# Reading a Designed Interface: A Helical Minibinder on a DUF1877 Family Protein

The surface covered here belongs to a DUF1877 family protein from Eubacteriales. It has a greasy, aromatic center with polar strands and loops around it. The binder is a 67-residue minibinder that lays one long helix across this surface and brings a second helix against one side.

Target sequence: MIANYFIIDDFLLKQLNNNNLYSKIEYMLDNDDIYPCCDIDTIWNGLYFLISSKENPIYNKDVFEDYAKSAFIFGDITFNTQEYASYVKKDEIPKILKEIEKININDFNFDPKVFDENKIFPNMWLKEDKDILFEEIEMAFDELKEFFIQANNENKNILITIM

Starting binder sequence: SFEEVEALIDRLEAKGKMSDDQSSQQHSAVNFFKEAVANDDDDDDAEERENAYVELLLAQLRNFARR

Predicted complex (target, then binder):
């Protein structure tokens, strides 16, 4: 299960439906020189687990913060499809970024044993170097945040697929 | 677990936060992901994949409940 994020304008978003979604996603992946795409691979589950405050109760006291972190990783409005697909409307992106910009990834206590004990996907947390794993999480966070900033600057929406 | 997600769907319907049609759609999504786990040949990653599908279902429910 790999998470891909696409910046899409209103015209393309309005055309998407449950019947054409997968063919449009395949087309955008095959034409990544035309359609901006952010691929954070399998790290999406670990990134969400780290930032969601489920491990760090100091940071998770506000339903609004839960919205922004959830929308950042999983999107805001879900398609009725077999594989997971969702989107974030352009008007929501500034609100999401306001909360995401408050996050310093280095403030979190990354412990691979906790990730493994909680069965966080994929099964790699005790198989790879802790420092490499944390760098992958940090890179994914930063790349995705910059992708949301790009979409906001372009006044466009984000399509999310995890499949 | 998938059972915990199914119980949450039923509780949301019982509280009037979800219509019968909406509840049926969410249960169908759960069944689809159960089949995806059952058809997965990677035994080393099976529990982690199940938990990943549970996270996707929870995200879908959060998106729904916020409306």
């Amino acid at each position: 299960m790999i998470a891909n994020y696409f910046i899409i304008d209103d015209f393309l978003l309005k055309q998407l439906n449950n019947n054409n979604l997968y063919s449009k996603i395949e087309y955008m992946l095959d034409n990544d020189d035309i359609y901006p795409c952010c691929d954070i691979d399998t790290i999406w589950n670990g990134l969400y687990f780290l930032i969601s405050s489920k491990e760090n109760p100091i940071y998770n006291k506000d339903v609004f913060e839960d919205y922004a972190k959830s929308a950042f990783i999983f999107g805001d409005i879900t398609f009725n499809t077999q594989e997971y697909a969702s989107y974030v409307k352009k008007d929501e992106i500034p609100k999401i970024l306001k909360e995401i910009e408050k996050i310093n990834i280095n403030d979190f206590n990354f412990d691979p044993k906790v990730f493994d004990e909680n069965k966080i996907f994929p099964n790699m947390w005790l198989k790879e170097d802790k420092d490499i794993l944390f760098e992958e999480i940090e890179m994914a966070f930063d790349e995705l945040k910059e992708f949301f900033i790009q979409a906001n600057n372009e006044n466009k929406n984000i399509l999310i697929t995890i499949m | 677990s998938f059972e915990e997600v199914e119980a949450l769907i039923d509780r949301l319907e019982a509280k009037g936060k979800m219509s019968d049609d909406q509840s049926s759609q969410q249960h169908s999504a759960v069944n689809f992901f159960k089949e995806a786990v059952a058809n997965d040949d990677d035994d080393d990653d099976a529990e982690e994949r199940e938990n990943a599908y549970v996270e996707l279902l929870l995200a879908q429910l959060r998106n729904f409940a916020r409306r």

The target's W44, F74, Y84 and I162 form the greasy center, with M1 and F121 close by. On one side, the target's D76 and T78 offer polar strand positions, leading to a loop at N80 to E83. On the other side lies a loop from K119 to N123, with K127 nearby.

The binder's helix 3 does most of the work. Its L56 and A59 sit on the greasy center, A52 reaches M1, W44 and F121, and N63 and R66 engage D76. Helix 2 adds F32, which rests on Q82.

Every structure and every effect on binding described here is computed; none has been measured. Each round tests swaps on the working design, the best version so far.

## 1. D45H and Q60M

Two helix 3 swaps come together: D45H near the target's N123, and Q60M near its T78. Computed binding goes down sharply, and the working design stays as it was.

Before the change, D45 hydrogen-bonds to the backbone of N123 and Q60 rests against T78. The model gives no reliable placement for H45 or M60, so the contacts cannot say which swap does the damage.

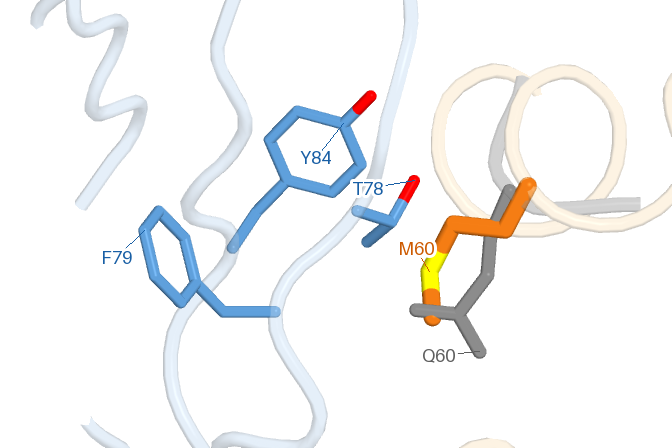
Q60M in orange over the original gray side chain, laid onto the earlier design's pose, with the target's T78, F79 and Y84 in blue. Only one of the repeated predictions is pictured each time, with dashes for its possible hydrogen bonds; the description keeps to bonds found in a majority of the models.

## 2. D44E and E48S

Both swaps fall at the start of helix 3, facing the target's K119 to K127 stretch. The modelled interface improves, and E44 and S48 are carried forward.

D44 begins with a backbone hydrogen bond to N123 and a salt bridge to K127; E44 makes only slight contact with either in this model. E48 packs along K119 to N123 but sits near the target's acidic D116. S48 keeps F121 and hydrogen-bonds to the backbone of N123. Removing a negative charge close to D116 may help, though the two swaps are not separated.

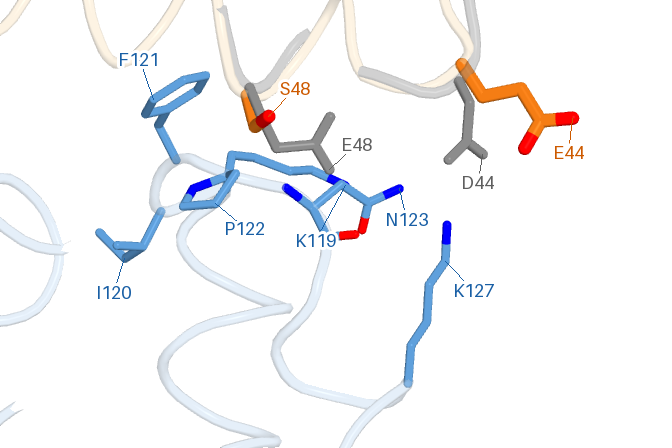
D44E and E48S beside the target's K119, I120, F121, P122, N123 and K127.

## 3. Q26R and Q60R

This round places an arginine on each helix: Q26R on helix 2 and Q60R on helix 3. Predicted affinity is much lower, and neither swap is kept.

Q26 has no lasting contact with the target beforehand, while Q60 packs against T78. Neither arginine can be placed with any certainty, so the cause stays open.

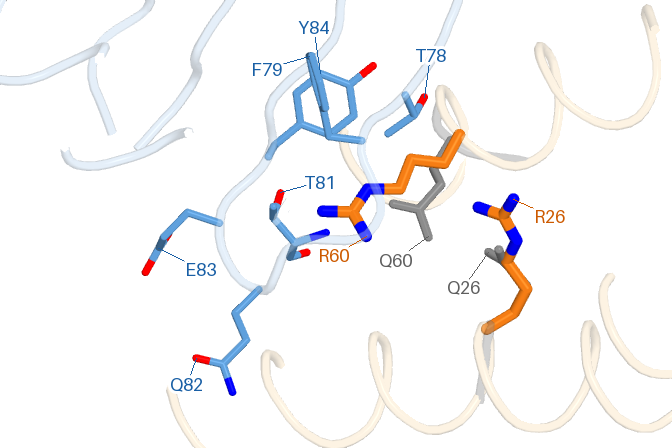
Q26R and Q60R, laid onto the earlier design's pose, near the target's T78, F79, T81, Q82, E83 and Y84.

## 4. F33Y and Q60A

F33Y adds a hydroxyl to a helix 2 ring near the target's Q82, and Q60A trims a helix 3 side chain beside T78. The pair is expected to enhance affinity, so Y33 and A60 join the working design.

F33 only grazes Q82, whereas Y33 hydrogen-bonds to its backbone. A60 still packs on T78 despite its smaller size, and the unchanged Q26 gains a hydrogen bond to N80. The added polar group on the ring is a plausible contributor, but the gain belongs to the pair.

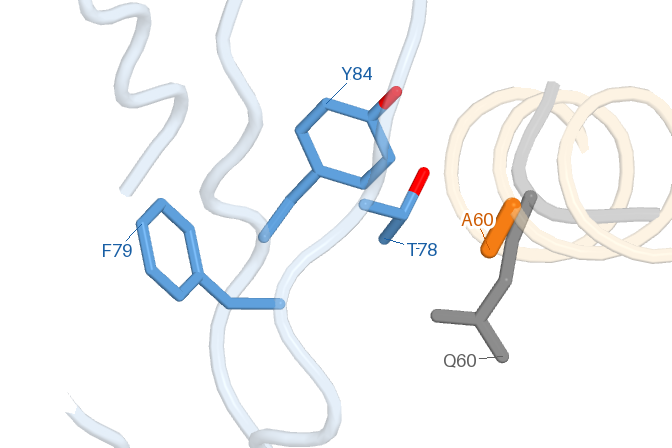
Q60A beside the target's T78, F79 and Y84.

## 5. E44D and E47A

E44D shortens an acid near the target's N123 and K127, while E47A removes one beside K119. Computed binding is essentially unchanged, and the working design keeps E44 and E47.

In the working design, E44 has a backbone hydrogen bond to N123 and a salt bridge to K127; D44 keeps only the first. E47 packs on K119 and pairs with its charge, and A47 hardly meets it. S48 gains packing on N123, which may offset some of the loss.

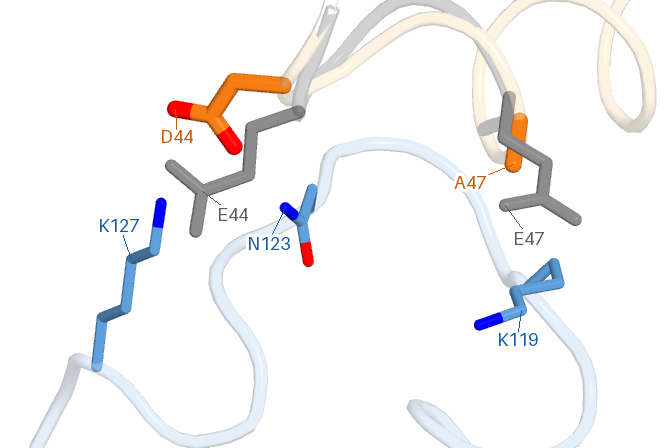
E44D and E47A near the target's K119, N123 and K127.

## 6. Q26H, A60R and N63P

Three swaps arrive together: Q26H on helix 2, and A60R and N63P on helix 3. By the model, this version is less likely to bind, and it is set aside.

R60 gains hydrogen bonds to the backbone of T81 and Q82 and packs on Y84. Against that, H26 loses the bond to N80. N63 had packed on D76 and hydrogen-bonded to T78 and to the backbone of G75 and D76; P63 merely brushes D76. Proline lacks asparagine's polar side chain, a likely part of the cost, but three swaps share the result.

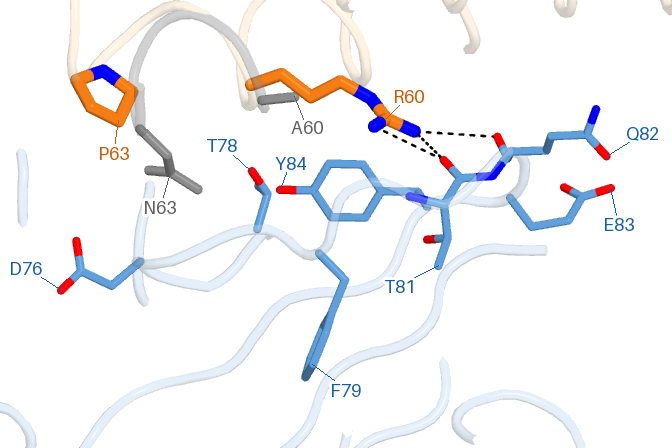
A60R and N63P near the target's D76, T78, F79, T81, Q82, E83 and Y84.

## 7. F32M and Y33F

These neighbors on helix 2 both face the target's Q82. F32M replaces a ring with a flexible chain, and Y33F removes a hydroxyl. Predicted affinity holds about level, and the working design does not change.

F32 packs on Q82 and E83, while M32 keeps only Q82. F33 loses the hydrogen bond to the backbone of Q82 and barely reaches that residue. These losses have little predicted effect, perhaps because both replacements remain nonpolar.

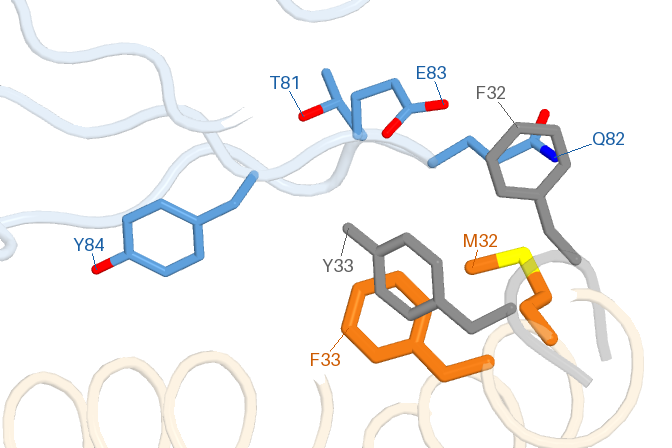
F32M and Y33F beside the target's T81, Q82, E83 and Y84.

## 8. A60Y and R62Q

A60Y puts a large ring beside the target's T78, and R62Q removes a positive charge near S70. The modelled interface deteriorates badly, so A60 and R62 stay.

Both new residues keep their old contacts: Y60 packs on T78, and Q62 hydrogen-bonds to S70 and adds packing on the target's F64. The losses are elsewhere, as Q26 lets go of N80 and N63 drops its packing on D76 and its bond to the backbone of G75. The bulk of tyrosine may disturb the fit, though R62Q could also contribute.

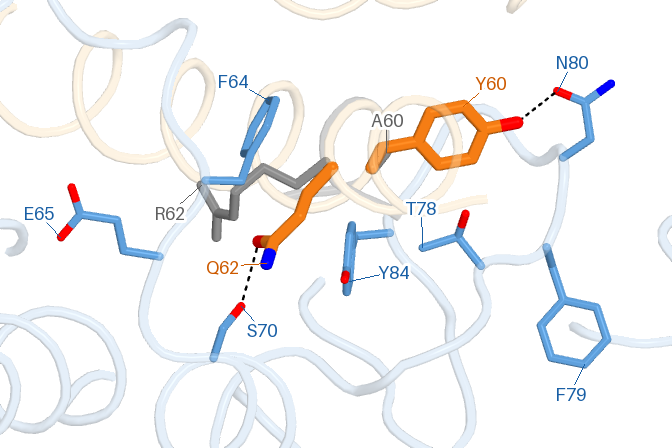
A60Y and R62Q near the target's F64, E65, S70, T78, F79, N80 and Y84.

## 9. D21E and R49K

Both swaps preserve charge: D21E on helix 2 near the target's N80, and R49K on helix 3 against F121. Computed binding stays where it was, and neither is adopted.

E21 touches N80 as lightly as D21 did, and K49 packs on F121 just as R49 does. Similar charge and similar contacts fit the flat result.

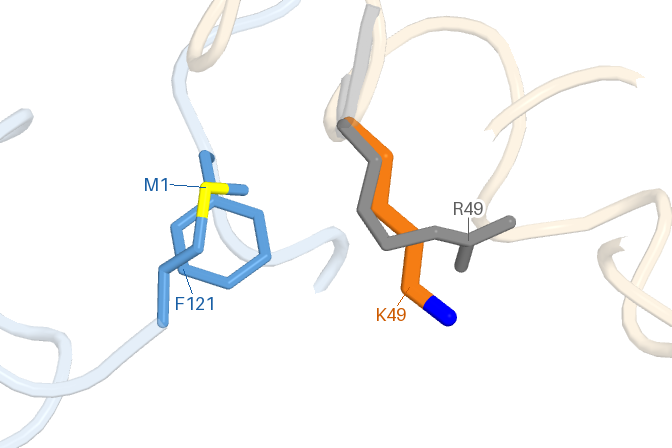
R49K beside the target's M1 and F121.

## 10. Y33F and E55K

Y33F returns, now paired with E55K, a charge reversal near the target's W44, N45, Y48 and F74. The pair is expected to reduce affinity severely, and the working design is kept.

Y33 hydrogen-bonds to the backbone of Q82, and E55 lightly touches its four neighbors. Neither replacement has a dependable modelled position. Since Y33F made little difference alongside F32M, the charge reversal at 55 is the likelier problem, but that is an inference.

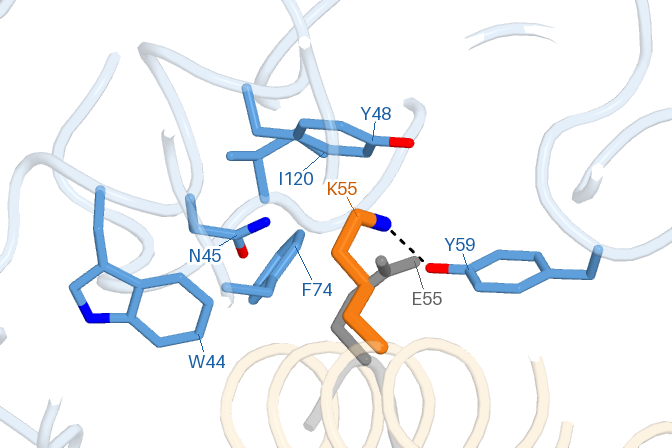
E55K near the target's W44, N45, Y48, Y59, F74 and I120.

## 11. R49M and N63A

R49M exchanges a charged chain for a nonpolar one against the target's F121, while N63A strips the polar group that faces D76 and T78. Predicted affinity is lower, and both swaps are dropped.

M49 keeps F121 and adds M1. A63 loses every hydrogen bond of N63 and barely meets D76; Q26 and R67 also lose bonds, to N80 and the backbone of D76. The missing polar group at 63 is the more likely cost.

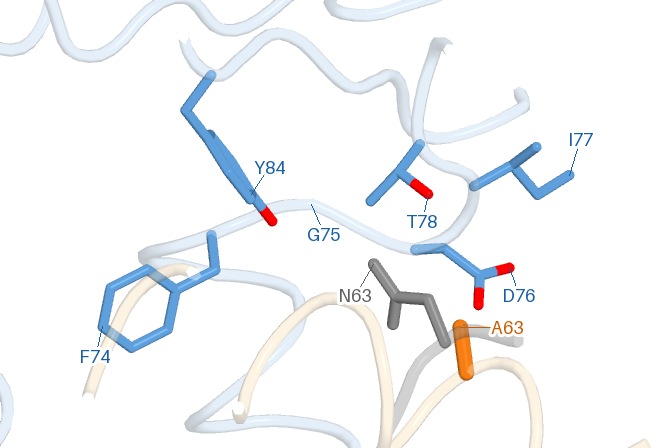
N63A near the target's F74, G75, D76, I77, T78 and Y84.

## 12. E47I and L56N

E47I replaces an acid beside the target's K119, and L56N puts a polar side chain into the greasy center. Computed binding falls steeply, leaving the working design in place.

I47 still packs on K119 but cannot form the salt bridge. L56 touches W44, F74, Y84 and I162; N56 keeps only Y84 and I162. A polar group among these nonpolar and aromatic residues probably fits poorly, though the round does not isolate it.

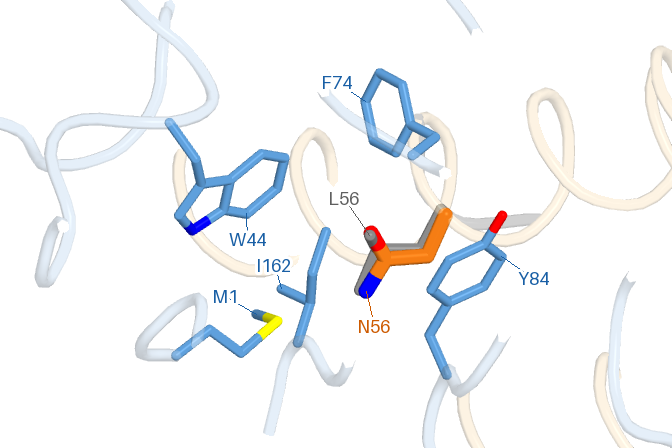
L56N among the target's M1, W44, F74, Y84 and I162.

## 13. R62A and N63P

Two adjacent helix 3 residues change: R62A near the target's S70, and N63P near D76 and T78. The modelled interface weakens, and both original residues remain.

A62 gives up the hydrogen bond to S70 and packs on the target's F64. P63 again loses the asparagine's hydrogen bonds and leaves only a faint touch on D76. Two polar side chains disappear at once, which probably hurts, but their shares are unknown.

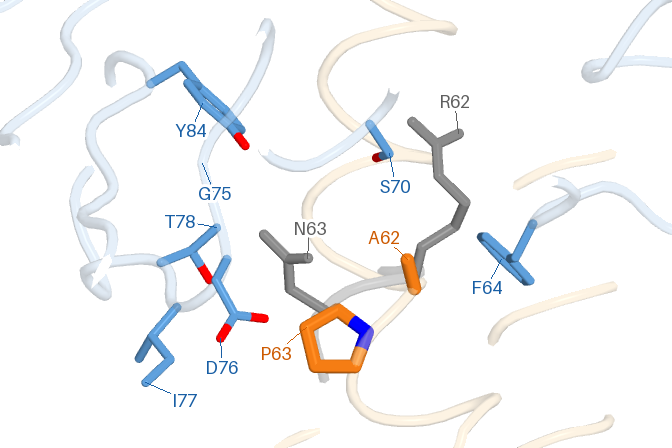
R62A and N63P near the target's F64, S70, G75, D76, I77, T78 and Y84.

## 14. D45N and R66E

D45N neutralizes an acid near the target's N123, and R66E reverses a charge near D76. This version is less likely to bind, by the model, and goes no further.

N45 gains a hydrogen bond to the backbone of N123. R66 had packed on Y67 and formed a salt bridge with D76; E66 only skims E65 and Y67. An acid facing acidic neighbors is a reasonable explanation, although D45N is present too.

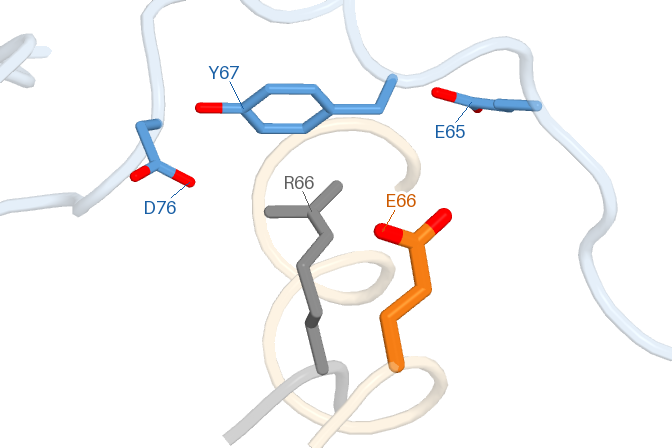
R66E beside the target's E65, Y67 and D76.

## 15. A52V and F64Y

A52V enlarges a small residue near the target's M1, W44 and F121, while F64Y adds a hydroxyl near T78 and N80. Predicted affinity drops heavily, and the working design is retained.

V52 keeps W44 and F121 but loses M1, which L56 now touches. Y64 still makes only light contact. Hydrogen bonds from Q26, Y33 and E44 disappear, while D45 and E55 gain new ones. The extra size at 52 may be hard to fit, but the contacts do not settle it.

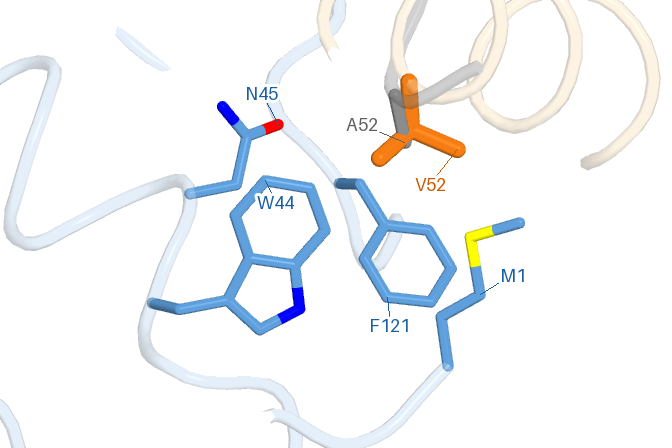
A52V near the target's M1, W44, N45 and F121.

## 16. S28N and E55F

S28N enlarges a polar residue near the target's Q82, and E55F puts an aromatic ring near N45, Y48 and F74. The pair is expected to reduce affinity, so S28 and E55 stay.

F55 packs on all three neighbors, more than E55 managed. N28, however, loses the hydrogen bond to Q82, and N63 loses its packing on D76 and its bond to the backbone of G75. Gains at 55 apparently do not cover losses elsewhere.

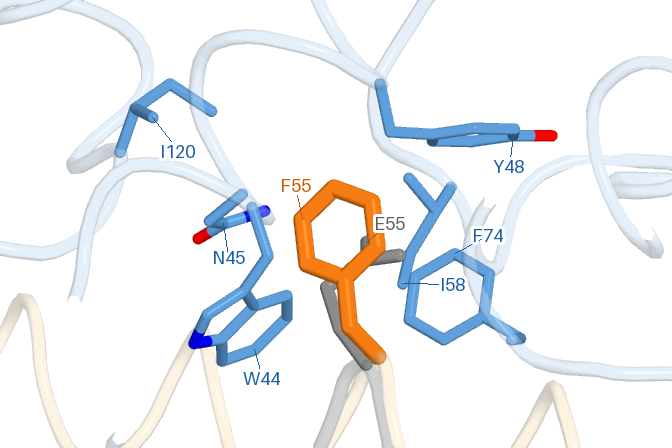
E55F near the target's W44, N45, Y48, I58, F74 and I120.

## 17. A29I, F32Y and R49M

A29I and F32Y enlarge or decorate helix 2 near the target's T81 to E83, and R49M makes the contact with F121 nonpolar. Computed binding goes up, and I29, Y32 and M49 enter the working design.

I29 keeps Q82 and adds T81. Y32 holds Q82 and exchanges packing on E83 for a hydrogen bond to it. M49 stays on F121, and S48 gains packing on N123. More nonpolar surface on helix 2 and a polar group facing E83 may both help; the trio shares the credit.

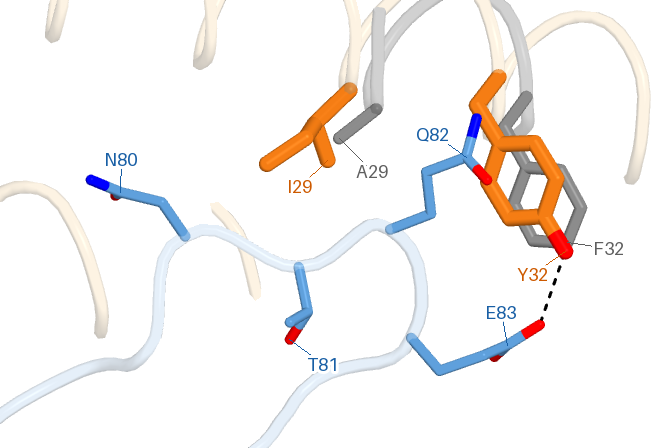
A29I and F32Y near the target's N80, T81, Q82 and E83.

## 18. S48D, L58F and F64K

S48D brings back an acid near the target's N123, L58F adds a ring, and F64K adds a positive charge near N80. Predicted affinity is lower, and all three are declined.

D48 keeps S48's contacts with F121 and N123, F58 only brushes the target's I58, and K64 gains a hydrogen bond to N80. I29 loses T81. Renewed negative charge near D116 could be unfavorable, as E48 may have been, but the contacts do not prove it.

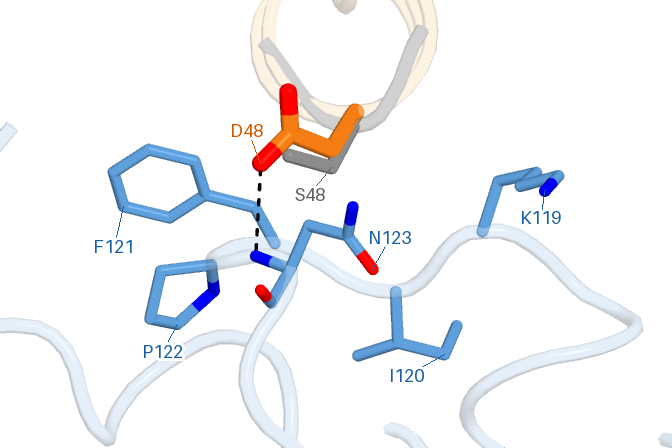
S48D near the target's K119, I120, F121, P122 and N123.

## The best design

The version formed in round 17 remains the best, with a large predicted improvement over the start. It carries I29, Y32, Y33, E44, S48, M49 and A60.

Final binder sequence: SFEEVEALIDRLEAKGKMSDDQSSQQHSIVNYYKEAVANDDDDEDAESMENAYVELLLAALRNFARR

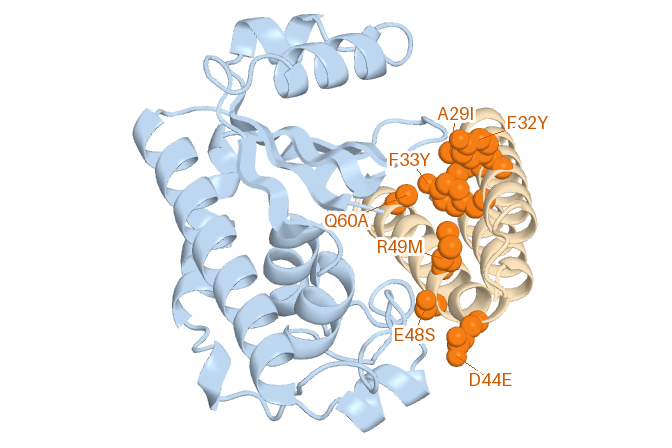
The whole final complex, with the target in pale blue, the binder in pale orange and side chains that differ from the start as orange spheres.

## What this target wants from a binder

The predictions favor a nonpolar helix face over the target's W44, F74, Y84 and I162. Leucine at binder position 56 and alanine at 59 provide it. Asparagine at 56 comes with a large predicted loss, though E47I is there too. Small alanine at 52 also looks preferable to valine, with similar doubt.

Beside the target's T78, position 60 seems to want a small side chain. Alanine appears in a favorable pair, while methionine, arginine and tyrosine all appear in unfavorable combinations.

Near the target's D76, the predictions favor asparagine at 63 and a positive charge at 66. Both proline and alanine at 63 accompany losses, as does glutamate at 66, always with other swaps present. Arginine at 62 is worth keeping for S70, though its own value is not isolated.

Around the target's F121 and N123, serine at 48 is favored over an acid, and position 49 accepts arginine, lysine or methionine. The acids at 44 and 47 can pair with K127 and K119, yet weakening both contacts together changes little.

On helix 2, isoleucine at 29 and tyrosine at 32 suit the T81 to E83 loop as part of a favorable trio. Tyrosine at 33 can bond to the backbone of Q82, but its benefit is uncertain. At 55, both lysine and phenylalanine occur in losing pairs, so glutamate is the cautious choice. Added contacts alone are a poor guide: several swaps gain them while the predicted interface as a whole gets worse.